The starting design was a 76-residue helical minibinder against the VOC domain of MelA from Shewanella colwelliana, and it could not be placed on that target with confidence. All structures and binding effects described here were computed, not measured.

Target sequence: GIEFTEFATPDLDFMHKVFIDFGFSKLKKHKQKDIVYYKQNDINFLLNNEKQGFSAQFAKTHGPAISSMGWRVEDANFAFEGAVARGAKPAADEVKDLPYPAIYGIGDSLIYFIDTFGDDNNIYTSDFEA

Starting binder sequence: MTEKEIEELAEKYIKQIYKIQGPNFKKLLRIILEKEEVSKLILIGYLLHMKDDISDEEAEKTYEEIYEKVKKILNS

Predicted starting complex, target first:
Amino acid sequence: GIEFTEFATPDLDFMHKVFIDFGFSKLKKHKQKDIVYYKQNDINFLLNNEKQGFSAQFAKTHGPAISSMGWRVEDANFAFEGAVARGAKPAADEVKDLPYPAIYGIGDSLIYFIDTFGDDNNIYTSDFEA
Amino acid sequence: MTEKEIEELAEKYIKQIYKIQGPNFKKLLRIILEKEEVSKLILIGYLLHMKDDISDEEAEKTYEEIYEKVKKILNS
């Protein structure tokens, strides 16, 4: 299943306001990157505010867009290696804003493989702070 | 996706919006219609979470069909 959807936008204040208007709560910020975590029920949205890098360039090229998604898998490295062996294009570490294995998806967006999710042991408790 | 599946997803999405907004449902309708580009992205994000086996391309196409049905229902 999908763990998160990451949004890129040239207008961060506008996107934030729309997230709030749709009922999302701003909960946390990433410890190392300017990425903000919003939640509504079981739906996890990330808003990437970085001025440089993949998300920033994606927004500059496309305007507001879904720049990545997180796929729930049992073992992230196994899923990544399997996808690459089947012909997927790996995303290099210097491209990614998040520290998870990733491949390029449709439209050159990123697909991250996420193997820590649910209850109290998830990426939002380990990599994000209030 | 079949027409029936599209209608079921549209109804599920409308129920989630109404549950969240309650008495502010008309305000959210205005936001959806006035901020169409961003609202579409948020609806795609919802669809991806609701249907785990959908591709990015299929989600975008399905979203446009669902979005048009939601607009019709909200305007009726």
């Amino acid at each position: 299943g999908i763990e998160f959807t990451e949004f890129a936008t040239p207008d961060l204040d506008f996107m934030h306001k729309v997230f709030i208007d749709f009922g999302f709560s701003k909960l946390k910020k990433h410890k190392q990157k300017d990425i903000v975590y919003y939640k509504q029920n079981d739906i996890n949205f990330l808003l990437n505010n970085e001025k440089q890098g993949f998300s920033a360039q994606f927004a500059k090229t496309h305007g507001p867009a879904i720049s990545s998604m997180g796929w729930r898998v049992e073992d992230a490295n196994f899923a990544f290696e399997g996808a690459v062996a089947r012909g997927a294009k790996p995303a290099a570490d210097e491209v990614k804003d998040l520290p998870y294995p990733a491949i390029y998806g449709i439209g050159d967006s990123l697909i991250y493989f996420i193997d820590t999710f649910g209850d109290d042991n998830n990426i939002y408790t380990s990599d994000f702070e209030a | 996706m079949t027409e029936k599946e599209i209608e079921e997803l549209a109804e599920k999405y409308i129920k989630q919006i109404y549950k969240i907004q309650g008495p502010n449902f008309k305000k959210l309708l205005r936001i959806i219609l006035e901020k169409e580009e961003v609202s579409k992205l948020i609806l795609i994000g919802y669809l991806l979470h609701m249907k785990d086996d959908i591709s990015d391309e299929e989600a975008e196409k399905t979203y446009e069909e669902i979005y048009e049905k939601v607009k019709k229902i909200l305007n009726s």

Each mutant was made from the parent sequence, meaning the best design up to that point, and compared with it. All mutations were in the binder.

## Positions 42 and 46

Mutating isoleucine 42 to tyrosine and tyrosine 46 to methionine was predicted to be affinity-neutral. The pair moved an aromatic ring one turn along helix 3, but the mutant still lacked a reliable pose, so contacts could not be compared. The parent sequence was retained.

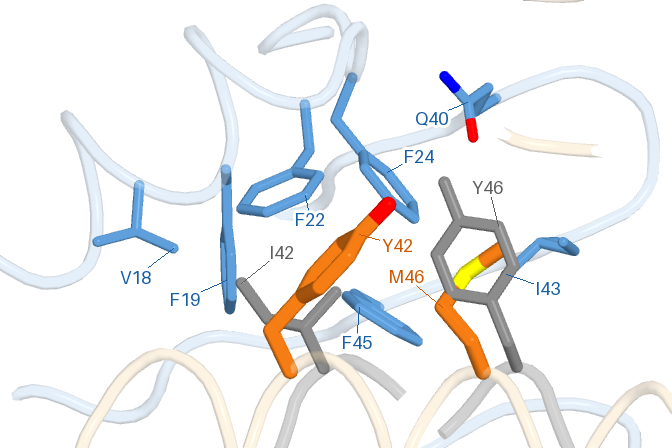
Isoleucine 42 to tyrosine and tyrosine 46 to methionine, with old side chains in gray, new ones in orange and target residues, including Phe22, Phe24 and Phe45, in blue. Dashes in these pictures mark polar contacts in a single prediction; the discussion ignores those that don't recur across predictions.

## Position 41

Leucine 41 to valine was expected to make binding neither stronger nor weaker. With this shorter, beta-branched side chain in helix 3, the binder's placement remained uncertain, and the mutation was dropped.

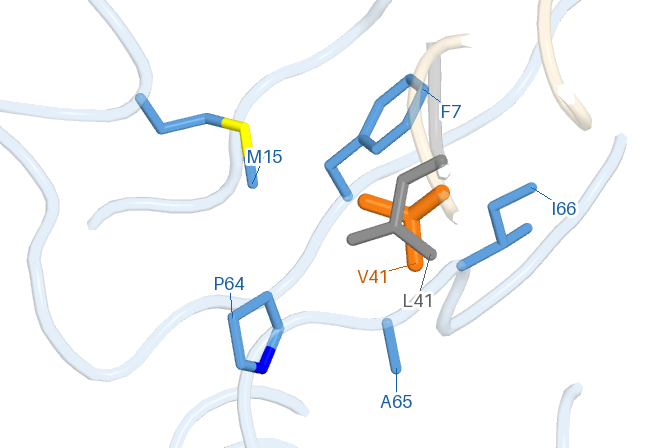
Leucine 41 to valine, with target Phe7, Met15, Pro64, Ala65 and Ile66.

## Positions 31 and 42

The mutant combining isoleucine 31 to histidine with isoleucine 42 to tyrosine seemed, as modelled, to bind as poorly as the parent sequence. More polar rings replaced aliphatic side chains in helices 2 and 3, but no dependable interface emerged. Neither mutation was kept.

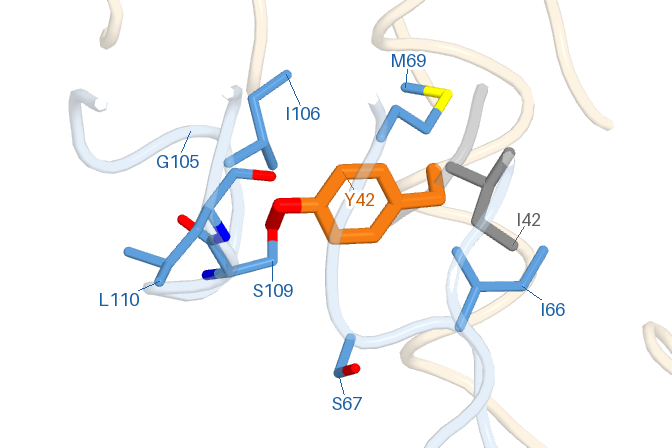
Isoleucine 42 to tyrosine, with the old binder laid onto the new pose near target Ile66, Met69 and Ile106.

## Position 49

Histidine 49 to tryptophan gave a mutant probably indistinguishable from the parent sequence in computed affinity. The larger, more hydrophobic ring in helix 3 left the binding mode unresolved, and His49 stayed.

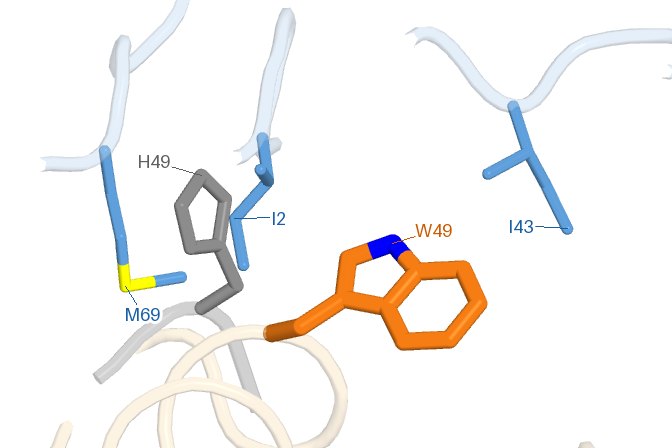
Histidine 49 to tryptophan, with the old binder laid onto the new pose near target Ile2, Ile43 and Met69.

## Position 52

When aspartate 52 to leucine was applied, predicted binding went up. The binder now had a well-defined pose, with helix 3 against the target, yet Leu52, in the following loop, made no consistent target contact. Removing a charge or altering the loop's conformation may have helped, but direct contacts did not explain the gain. This mutant became the parent sequence.

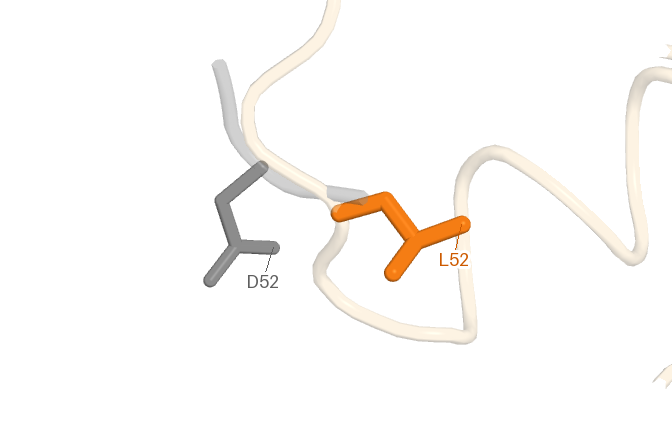
Aspartate 52 to leucine, with the old binder laid onto the new pose and no target residue near enough to draw.

## Position 44

Against the parent sequence, the isoleucine 44 to valine mutant roughly tied on predicted affinity. Both side chains rested on target Ile66 from helix 3, suggesting that the extra methyl group was dispensable. Elsewhere, binder Ile17 and Ile31 gained contact with target Phe22, and binder Lys35 with target Val18, while hydrogen bonds were lost from binder Tyr46 to the target Phe22 backbone and from binder His49 to target Thr5. Ile44 was retained.

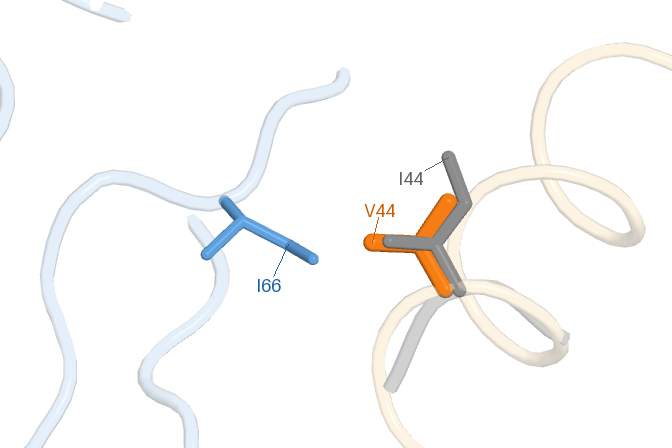
Isoleucine 44 to valine, with target Ile66.

## Positions 21 and 48

Glutamine 21 to glycine together with leucine 48 to serine was predicted to be strongly affinity-reducing. Gln21 in helix 1 had only grazed target Asp21, Phe22 and Gly23, as Leu48 in helix 3 had grazed target Ile2 and Met69, yet the mutant could no longer be placed reliably. Glycine may have destabilized helix 1, although neither mutation was tested alone. The mutant was discarded.

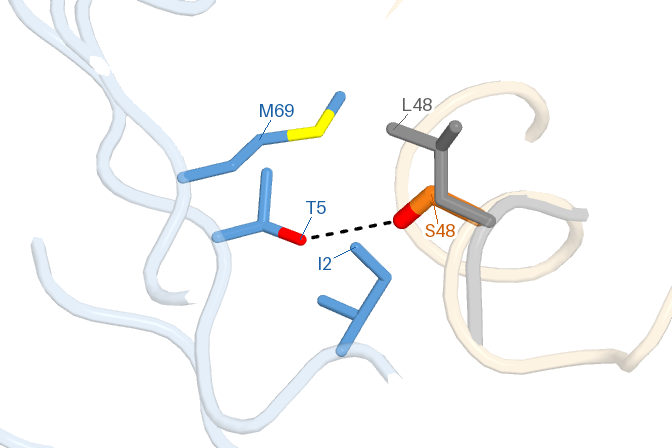
Leucine 48 to serine, with target Ile2, Thr5 and Met69.

## Position 39

There was reason to expect that serine 39 to isoleucine made binding much weaker. Ser39 in helix 3 had lightly contacted target Phe22, whereas the mutant had no settled pose. A bulky, branched side chain plausibly crowded the aromatic ring where serine had fitted. Ser39 was kept.

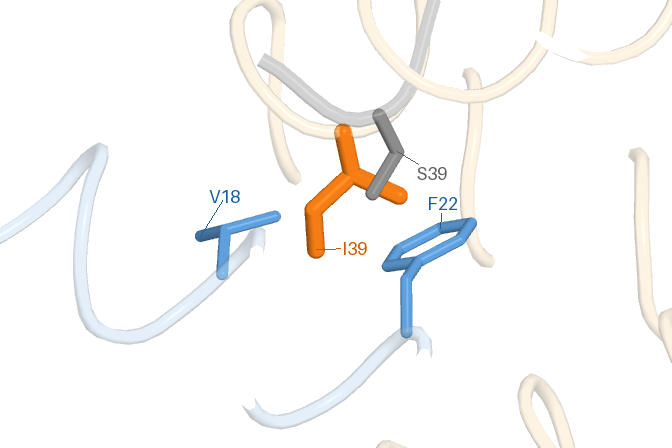
Serine 39 to isoleucine, with target Val18 and Phe22.

## Position 37

The glutamate 37 to aspartate mutant appeared, by prediction, to bind far less strongly than the parent sequence. Glu37 in helix 3 had lain against target Pro64, and after the mutation the defined pose was lost. Since the charge was conserved, aspartate's shorter reach or lower helix propensity was a likelier cause. The parent sequence stood.

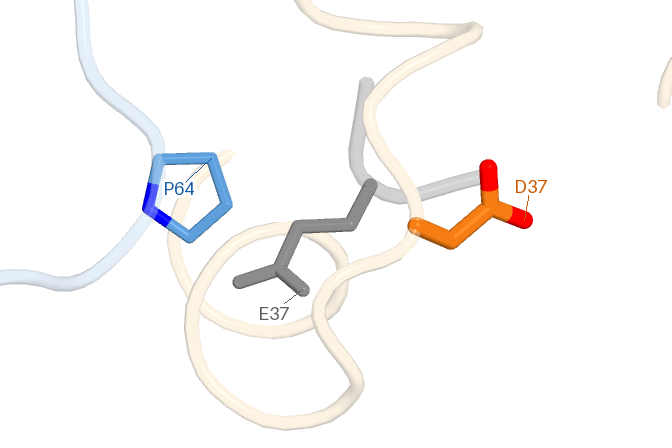
Glutamate 37 to aspartate, with target Pro64.

## Positions 46 and 48

Tyrosine 46 to methionine with leucine 48 to serine was computed to give probably tighter binding than the parent sequence. Tyr46 had contacted target Phe24 and Ile43 and hydrogen-bonded to target Gln40 and the Phe22 backbone. Met46 gave up those bonds, kept the nonpolar contacts and also reached target Phe45. Ser48, like leucine, only brushed target Ile2 and Met69, while binder Leu43 gained contact with target Phe22.

Flexible methionine may have suited this hydrophobic patch better, but neither mutation could be credited alone. Each had appeared earlier in a pair that brought no gain, which suggested that context mattered and cast suspicion on Gly21 for the earlier loss. Both were carried forward.

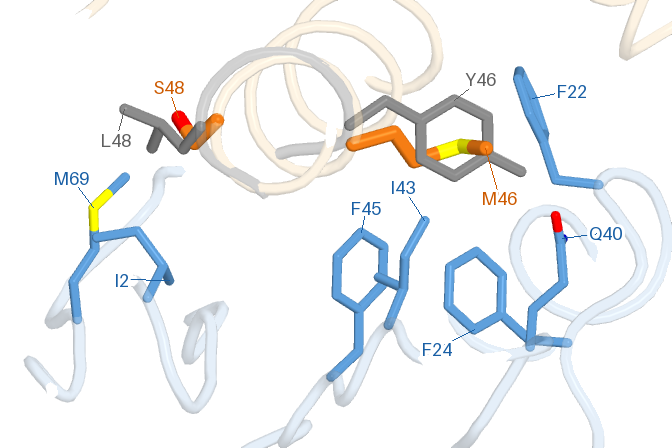
Tyrosine 46 to methionine and leucine 48 to serine, with target residues including Phe24, Ile43, Phe45 and Met69.

## Positions 20 and 35

When isoleucine 20 to tryptophan and lysine 35 to valine were applied, predicted binding stayed about flat. Ile20 in helix 1 had scarcely reached target Gln40, whereas the larger Trp20 lay against both Gln40 and Asn41. Loop residue 35 contacted target Phe14 as either lysine or valine, presumably through nonpolar carbons in each case. The added contact brought no evident benefit, and neither mutation was kept.

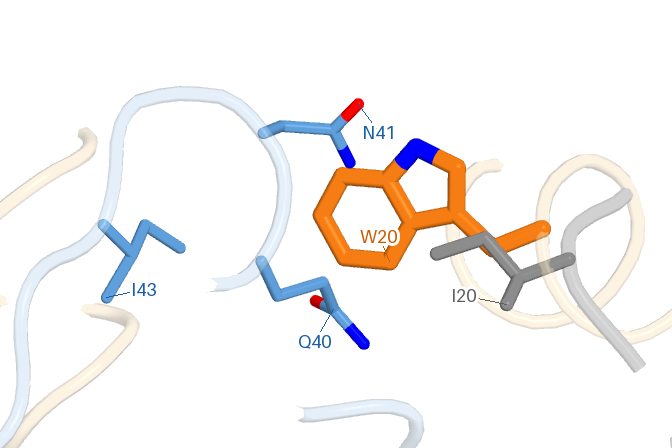
Isoleucine 20 to tryptophan, with target Gln40, Asn41 and Ile43.

## Position 48

Against the parent sequence, serine 48 to isoleucine came out about level in modelled affinity. Ile48 pressed against target Ile2, which serine had only skimmed. Binder Ile20 and His49 gained packing against target Gln40 and Thr5, respectively, but binder Lys35 approached the like-charged target Lys17. Binder Glu37 and Val38 also lost contact with target Pro64, and binder Leu41 with target Phe7. These changes may have offset one another, and Ser48 remained.

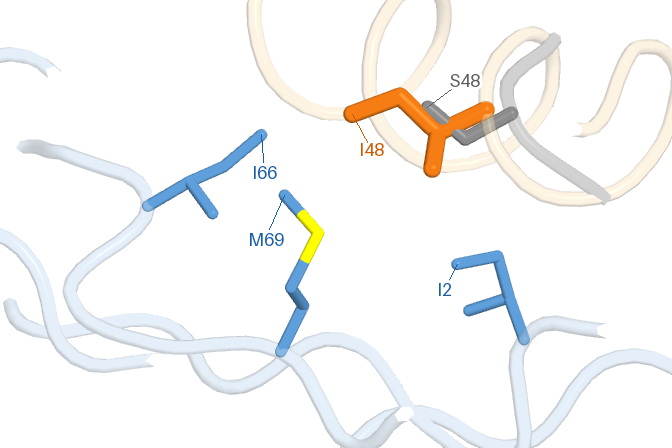
Serine 48 to isoleucine, with target Ile2, Ile66 and Met69.

## Position 31

Isoleucine 31 to valine was predicted to be roughly affinity-neutral. Either side chain reached target Asp21 from helix 2, so the smaller apparently sufficed. Binder Ile20, Ser48 and Leu52 gained packing against target Gln40, Met69 and Ile2, respectively, while binder Glu37 and Val38 parted from target Pro64, and binder Leu41 from target Phe7. The parent sequence was unchanged.

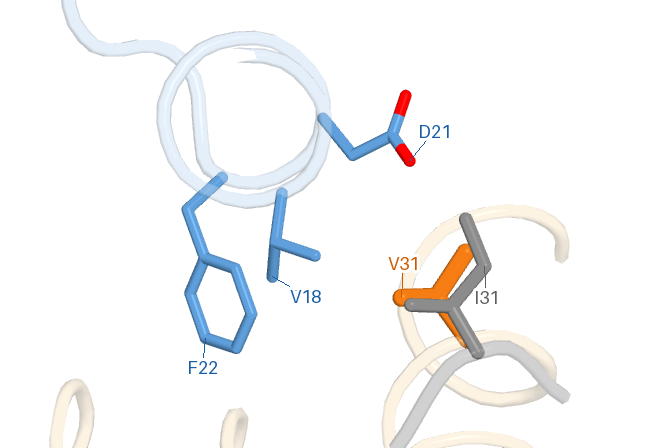
Isoleucine 31 to valine, with target Val18, Asp21 and Phe22.

## Position 16

There was reason to expect that glutamine 16 to tyrosine made binding much stronger. Gln16 in helix 1 had made no persistent target contact. Tyr16 hydrogen-bonded to target Gln40 and Asn41 and lay against Gln40, although binder Val38 lost contact with target Pro64. A rigid ring tipped with a hydroxyl probably suited this polar edge of the site by supplying both packing and hydrogen bonds. The mutation was kept.

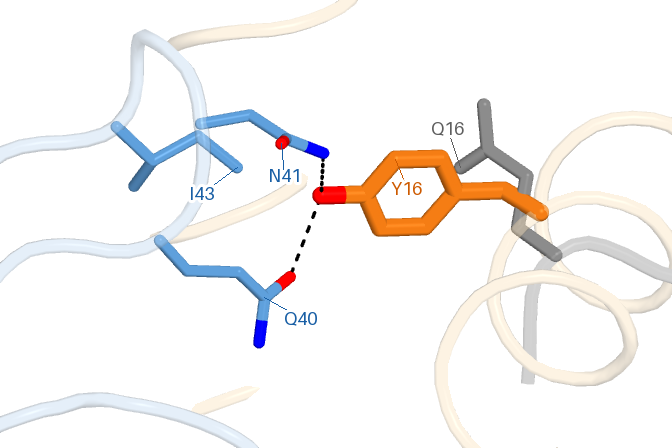
Glutamine 16 to tyrosine, with target Gln40, Asn41 and Ile43.

## The best design and the target's preferences

The best design combined glutamine 16 to tyrosine, tyrosine 46 to methionine, leucine 48 to serine and aspartate 52 to leucine. It was predicted to bind far better than the start, with a confidently modelled interface.

Final binder sequence: MTEKEIEELAEKYIKYIYKIQGPNFKKLLRIILEKEEVSKLILIGMLSHMKLDISDEEAEKTYEEIYEKVKKILNS

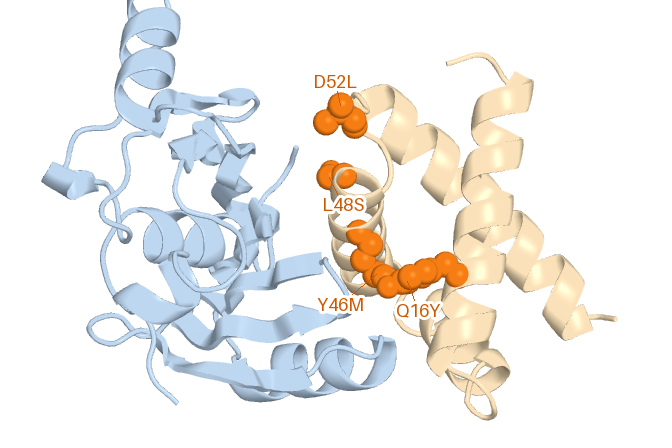
The whole final complex, with the target in pale blue, the binder in pale orange and side chains that differ from the start as orange spheres.

The predictions favored a largely nonpolar face on helix 3, laid across the target's hydrophobic helix and strands. Binder Leu28, Ile32, Ser39, Ile42 and Leu43 surrounded target Phe22, with Ile42 also reaching target Val18, Phe19 and Phe45. Binder Val38 covered target Phe14, Met15 and Val18, binder Leu41 and Ile44 spanned target Pro64 to Ile66, and binder Met46 met target Phe24, Ile43 and Phe45.

Around this core, the favored design placed hydrogen-bonding side chains: Tyr16 for target Gln40 and Asn41, Gln21 for the backbone of target Asp21 and Phe22, and His49 for target Thr5, with additional packing against target Ile2, Phe4 and Ile43. The predictions preferred leucine to aspartate at binder position 52, and tolerated valine at 31 or 44 and either serine or isoleucine at 48. They argued against enlarging Ser39 to isoleucine, shortening Glu37 to aspartate and, less certainly, placing glycine at position 21.